The target is a winged helix-turn-helix domain-containing protein from Methylococcaceae: MNKPYQTTAQQREILFSHLLAHHRITTLEARTKLDILHPAGRILELRKDGKNIHTYWTTQETPKGKHRIACYVLLSGGSNE

The starting binder is a nanobody, numbered sequentially along its chain: QVQLVESGGGLVQAGGSLRLSCAASGFSSTHYIMGWYRQAPGKEREFVAAITSRRGGPYYADSVKGRFTISRDNAKNTVYLQMNSLKPEDTAVYYCAVHLFGAGRPTGSNDYWGQGTQVTVSS

A model of the two together, with the target as the first chain:
């Protein structure tokens, strides 16, 4: 019996729910907390759907050193209307 | 056609309670978020609370945590916002909203808004 995986619609729902509650999420958090491997694509889809999400870059420590990582921030109450 | 009907607003003394209702119809997505936003005169609309169609949430703005509770009646496709310990700062028009998430790529806005219900909290 196959384990169900998240559809892109579920990923957009989960990601936007997180942004409503927490205002921001990094790529690492999306991967580790929400099991969303490719959050950038979901963010682009959300923006195209009218969600007011800004991308900026932050530094993430890893065992290999410091890396730039995207941080997504929800603005103006969650959507452009 | 998506329709959202809010009810339950009114005038209440500080420290009091109100319960808002939002009945939703006209959509068939299995992936959606329903929630409440509010807008006071001269201010931007701000997020209040949300609940998802699936597992997860509920979600609250920091300014209302511990005072407001969102819930859902799946049989009626209705969400409720129980507002306790109301403050004058909670005075606003409260809007119900639904955010739809479809399969594939979205190509336009999938957000729908009710007409709003006034909540006035006097001191």

The site centres on a helical stretch of the target from Ala9 to Ala21, with a second patch around Leu46, Asp49 and Lys51. The nanobody meets it with all three binding loops, CDR1 to CDR3, and part of its framework. Every structure and outcome here is a model's prediction, plausible but untested by experiment.

## Round 1: position 104

What does Gly104→Leu do in CDR3? Predicted binding is essentially unchanged. Glycine's backbone hydrogen bond to target Arg12 goes, and leucine finds no lasting partner. The binder shifts and gains backbone bonds to target Asp49 and Lys51, which may offset its losses. Gly104 stays.

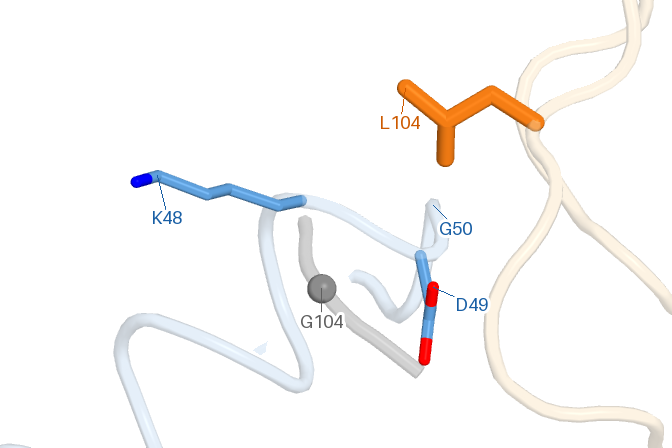
Gly104→Leu near target Lys48, Asp49 and Gly50, with the old side chain gray, the new one orange and target residues blue. In every panel, a dashed line is a polar contact in that particular model; the text follows the consensus of the predictions, so the two can differ.

## Round 2: position 101

How does Phe101→Gln fare in CDR3? The modelled interaction gets weaker. Phenylalanine lies against target Arg12, Glu13, Phe16 and Leu46, whereas with glutamine the model cannot place the binder reliably. A polar amide is probably a poor substitute for a ring on this partly greasy surface, and Phe101 remains.

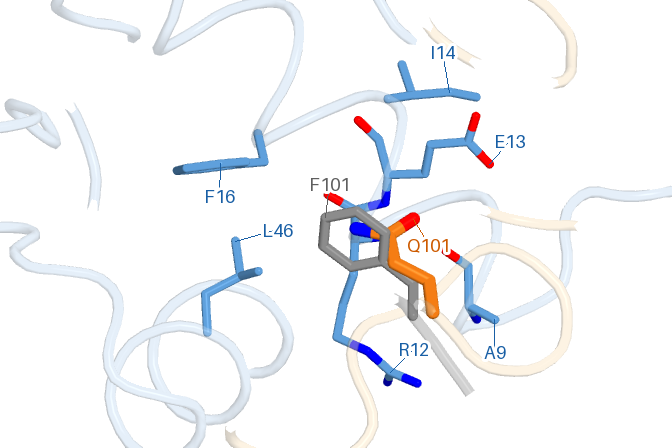
Phe101→Gln overlaid on the earlier pose, with target Arg12, Glu13, Phe16 and Leu46.

## Round 3: position 102

What about Gly102→Asp, next door? Predicted affinity rises, making this the running best. Aspartate only grazes target Ala9 and Arg12, and the backbone hydrogen bond to Arg12 passes from the binder's Gly102 to Phe101. No salt bridge appears, so the gain may come from a better-seated loop.

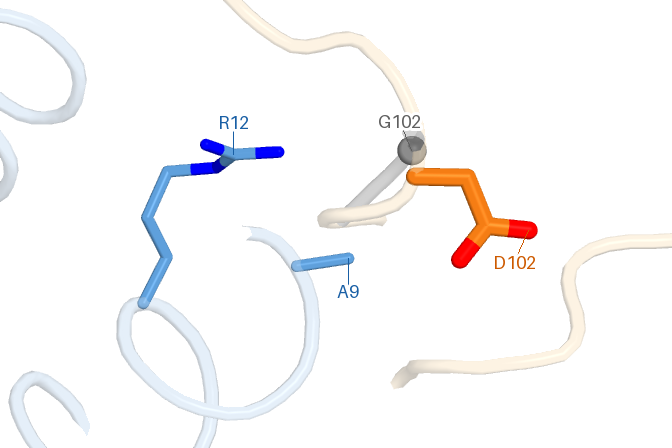
Gly102→Asp beside target Ala9 and Arg12.

## Round 4: position 31

What follows from His31→Phe in CDR1? Predicted binding is improved, and the mutation is carried forward. Histidine rests on target Ala9 and Gln10 and hydrogen-bonds to Glu13; phenylalanine packs against all of them. The binder's Ser53 also stops bonding to Glu13, so nonpolar contact here seems to outweigh the lost hydrogen bonds.

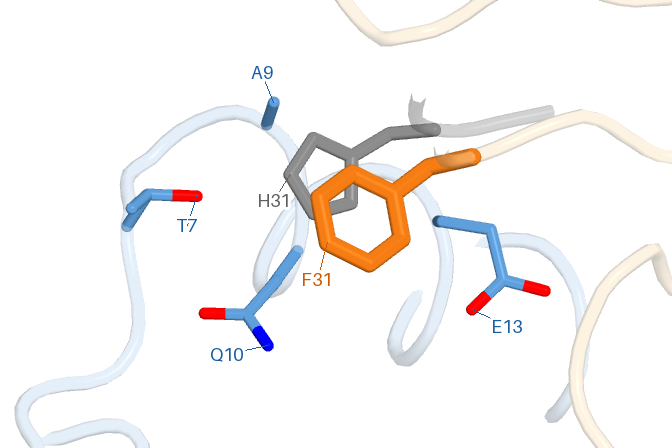
His31→Phe with target Ala9, Gln10 and Glu13.

## Round 5: positions 33 and 103

How does the binder respond to Ile33→Pro + Ala103→Gly? It is far less likely to bind, by the model, and the pair is dropped. Ile33 in CDR1 covers target Glu13, Ser17 and Leu20, while Ala103 has no regular contact. The variant has no dependable pose. Losing isoleucine's packing is a plausible cause, but the mutations cannot be separated.

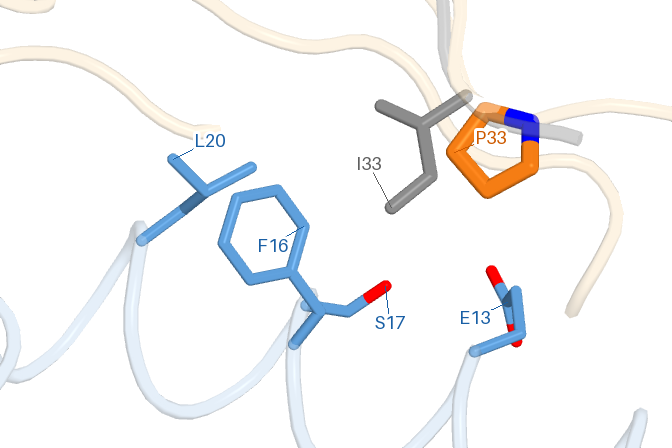
Ile33→Pro overlaid on the earlier pose, with target Glu13, Ser17 and Leu20.

## Round 6: position 54

Does Arg54→Leu matter in CDR2? Predicted affinity holds about level. Arginine only brushes target Gln10, Glu13 and Ile14. Leucine packs on Glu13 and Ile14 with a backbone hydrogen bond to Glu13, and the binder's Ser53 bonds to Glu13 again. The extra contacts bring no evident benefit, so the running best stands.

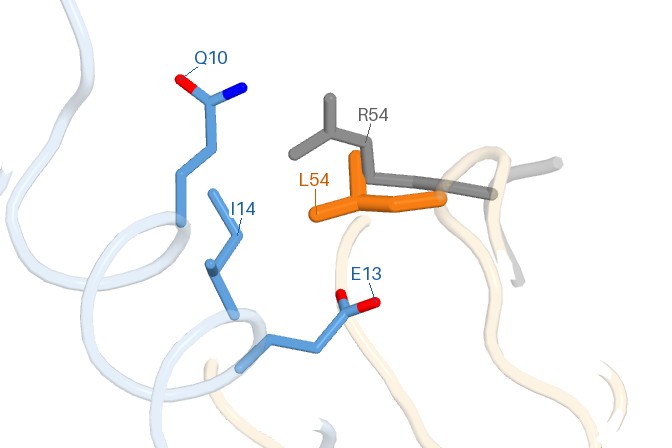
Arg54→Leu near target Gln10, Glu13 and Ile14.

## Round 7: positions 101 and 109

Where does Phe101→Pro + Ser109→Gln lead? Predicted affinity falls sharply, and neither is kept. No convincing pose emerges. Ser109 in CDR3 only skims target Asp49, so suspicion rests mainly on proline, which removes the aromatic ring and restricts the backbone beside target Arg12.

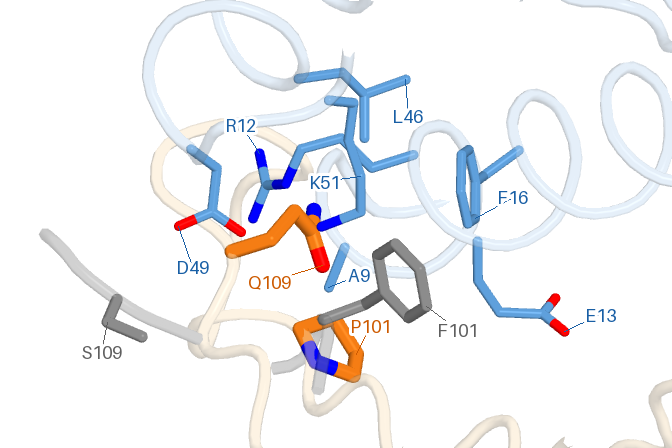
Phe101→Pro + Ser109→Gln overlaid on the earlier pose, with target Arg12, Phe16, Leu46 and Asp49.

## Round 8: positions 58 and 107

What comes of Pro58→Thr + Thr107→Tyr, in CDR2 and CDR3? The modelled interaction gets stronger, and both join the running best. Neither position holds a steady contact with the target before or after. Their contacts therefore do not explain the gain, and neither mutation can be credited alone.

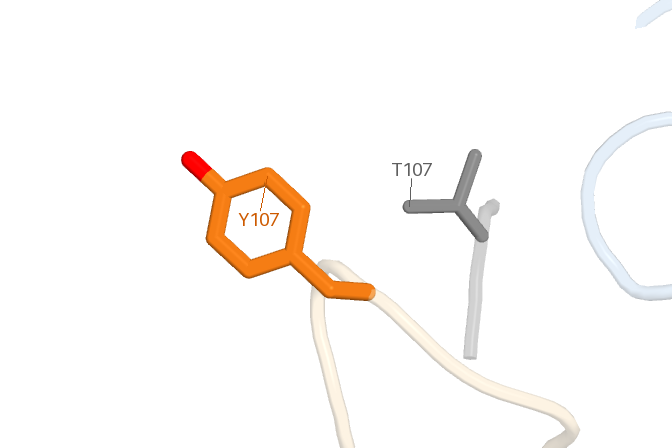
Thr107→Tyr, with no target residue close enough to draw.

## Round 9: positions 101 and 102

What is the effect of Phe101→Thr + Asp102→Leu? Predicted binding is greatly reduced, so the pair is discarded. Threonine keeps the backbone hydrogen bond to target Arg12 but none of the ring's packing, and leucine trades a light touch on target Ala9 for a backbone bond to Asp49.

The binder shifts, making some new contacts. However, its Arg54, which in the running best now lies on target Glu13 and Ile14 and forms a salt bridge with Glu13, lets go. The missing ring is a likely contributor, though it is not tested alone here.

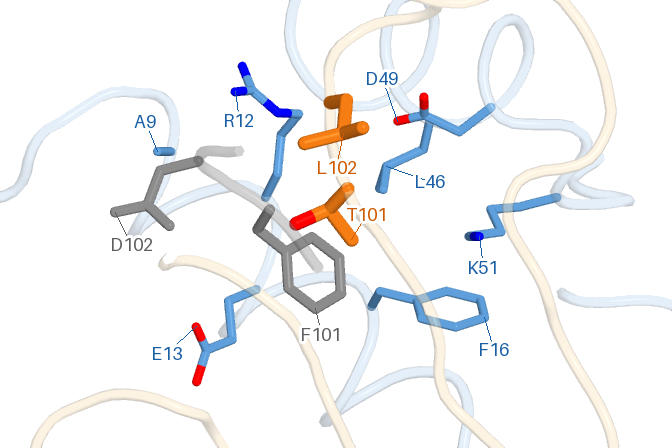
Phe101→Thr + Asp102→Leu with target Arg12, Phe16, Leu46 and Asp49.

## Round 10: position 32

How does Tyr32→Asn play out in CDR1? The predicted effect is negative, and Tyr32 stays. Tyrosine hardly reaches target Glu13, and asparagine makes no consistent contact. The binder's Arg54 again loses its hold on target Glu13 and Ile14, suggesting that tyrosine helps position the neighbouring loop.

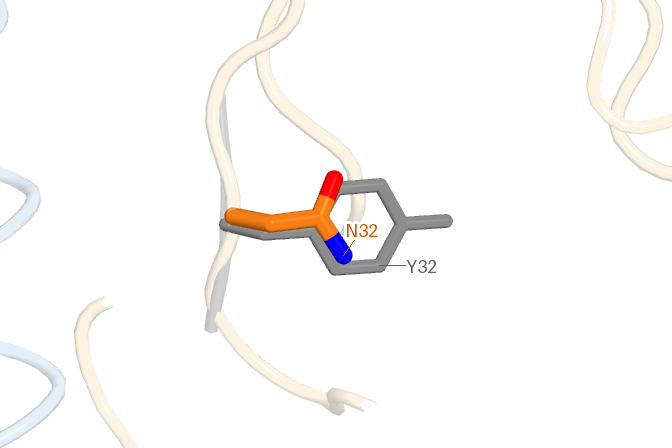
Tyr32→Asn, with no target residue near enough to show.

## Round 11: position 101

What happens with Phe101→Trp? The modelled interaction gets much weaker, leaving the running best as it is. The model finds no trustworthy arrangement for this variant. Being aromatic is apparently not enough: the larger double ring may not fit where phenylalanine sits among target Arg12, Glu13, Phe16 and Leu46.

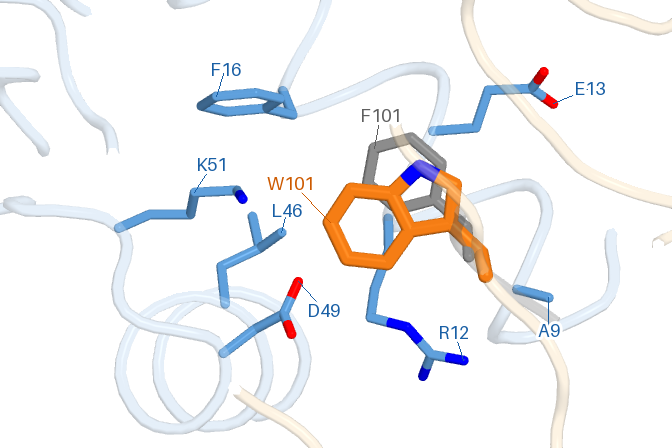
Phe101→Trp with target Arg12, Glu13, Phe16 and Leu46.

## Round 12: position 59

And Tyr59→Trp, in CDR2? Predicted affinity drops steeply, and the mutation is set aside. Tyrosine lies over target Ser17 and Ala21, small residues that let a flat ring approach the helix closely. With tryptophan the binder's placement becomes uncertain, perhaps because the bulkier ring cannot lie the same way.

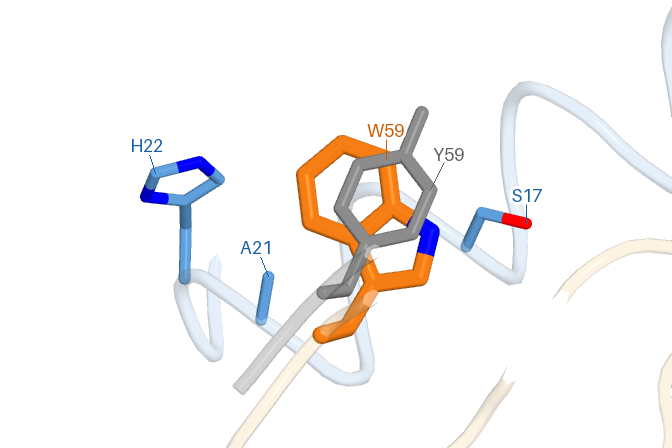
Tyr59→Trp beside target Ser17, Ala21 and His22.

## Round 13: positions 52 and 101

What does Thr52→Gly + Phe101→Asn bring? The predicted effect is strongly negative, and both are left behind. Thr52 in CDR2 normally rests against target Glu13, as does Phe101, and without them no reliable pose forms. Asparagine may suffer as glutamine does in round 2, but glycine's share is unknown.

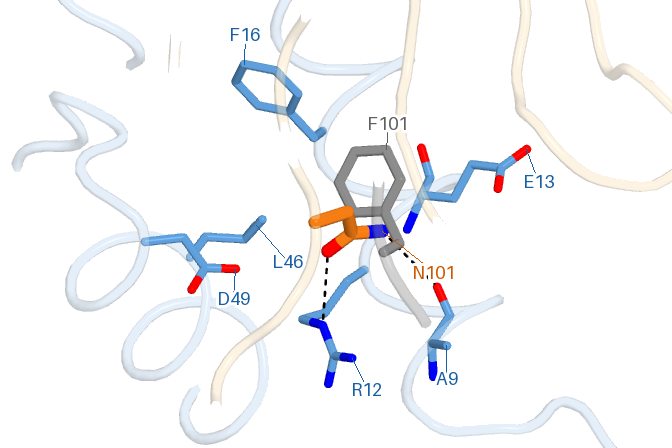
Phe101→Asn with target Arg12, Glu13, Phe16 and Leu46.

## Round 14: position 59

How about Tyr59→Gly? This variant is much less likely to bind, by the model, so Tyr59 remains. Glycine loses target Ser17 and scarcely meets Ala21. The binder's Arg54 releases target Glu13 and Ile14, and new contacts from its Ile33 and Ser53 do not compensate. Together with round 12, this suggests the spot suits a ring of tyrosine's size.

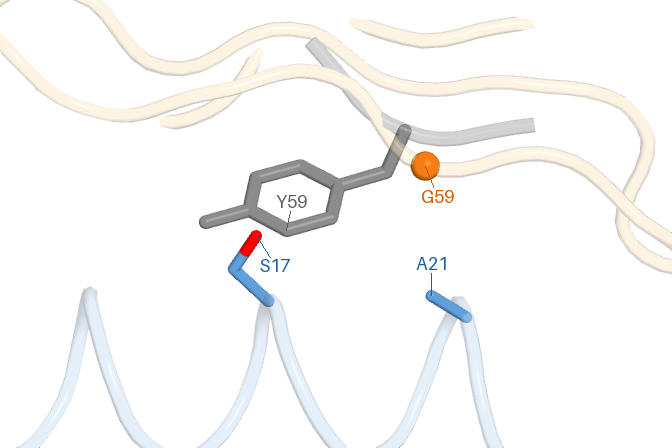
Tyr59→Gly beside target Ser17 and Ala21.

## Round 15: position 54

What does Arg54→Pro change? Predicted binding is improved, giving a new running best. Proline has no sustained target contact, but the binder's Arg55 takes over both the packing on target Glu13 and Ile14 and the salt bridge to Glu13. Since leucine at 54 is neutral, the gain may come from proline shaping the loop to present Arg55.

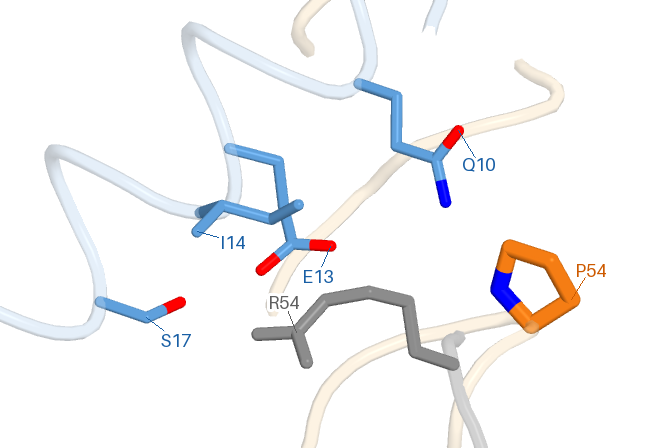
Arg54→Pro near target Gln10, Glu13, Ile14 and Ser17.

## Round 16: position 52

Where does Thr52→Asp leave the design? Predicted affinity falls, and Thr52 is retained. Aspartate still touches target Glu13 but brings a negative charge close to another, and the binder's Arg55 loses its packing on Glu13 and Ile14. Repulsion is the likely cost.

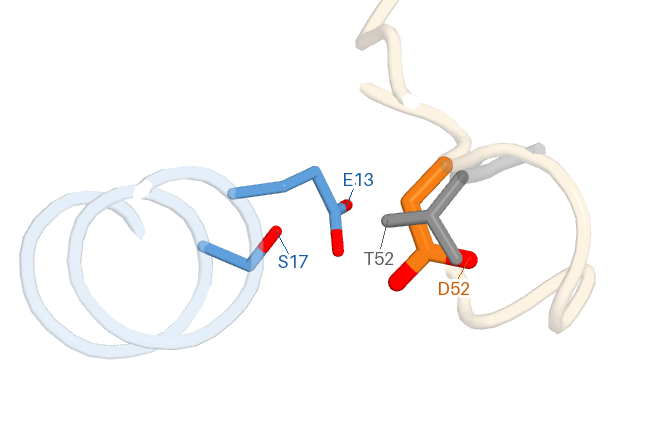
Thr52→Asp beside target Glu13 and Ser17.

## Round 17: positions 55 and 109

What results from Arg55→Asn + Ser109→Tyr? Predicted binding is severely reduced, and the pair is rejected. The model cannot settle on a pose. Neutral asparagine cannot replace arginine's salt bridge to target Glu13, while tyrosine adds bulk where serine just brushes target Asp49. Either could be responsible.

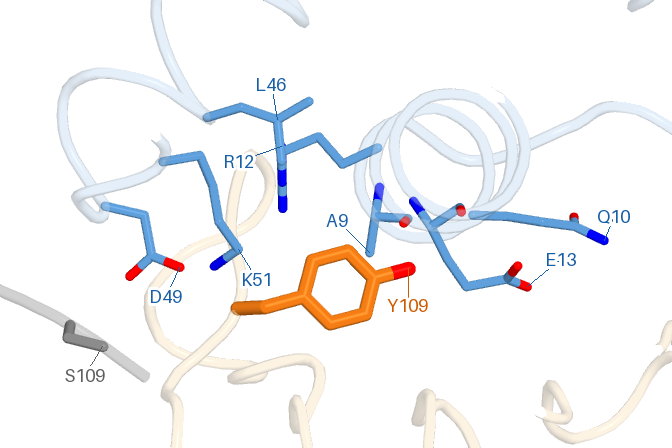
Ser109→Tyr overlaid on the earlier pose, with target Leu46, Asp49 and Lys51.

## What this target wants

The overall best is the round 15 design, carrying His31→Phe + Arg54→Pro + Pro58→Thr + Gly102→Asp + Thr107→Tyr: QVQLVESGGGLVQAGGSLRLSCAASGFSSTFYIMGWYRQAPGKEREFVAAITSPRGGTYYADSVKGRFTISRDNAKNTVYLQMNSLKPEDTAVYYCAVHLFDAGRPYGSNDYWGQGTQVTVSS

It is far more likely to bind than the start, by the model, although confidence in its interface is only moderate.

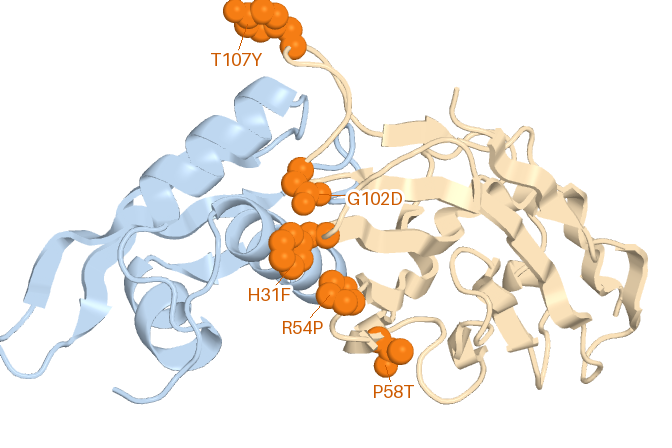
The final complex, with the target pale blue, the binder pale orange and side chains that differ from the start as orange spheres.

The predictions favor well-fitted rings along the target's helix: the binder's Phe101 against Arg12, Glu13, Phe16 and Leu46, its Tyr59 over Ser17 and Ala21, and its Phe31 on Ala9 and Gln10. Around target Glu13, they favor nonpolar Ile33, uncharged Thr52 and positive Arg55, with Pro54 apparently shaping the loop. Asp102 is preferred to glycine, and Tyr32 seems to help indirectly.

The binder's Tyr37 and Phe47 cover target Leu20, His99 meets target Phe16, and Asn110 and Asp111 pair with target Asp49 and Lys51, though no round tests these positions.

The predictions argue against replacing Phe101 or Tyr59, even with a larger aromatic, and against placing an acid at position 52 beside target Glu13.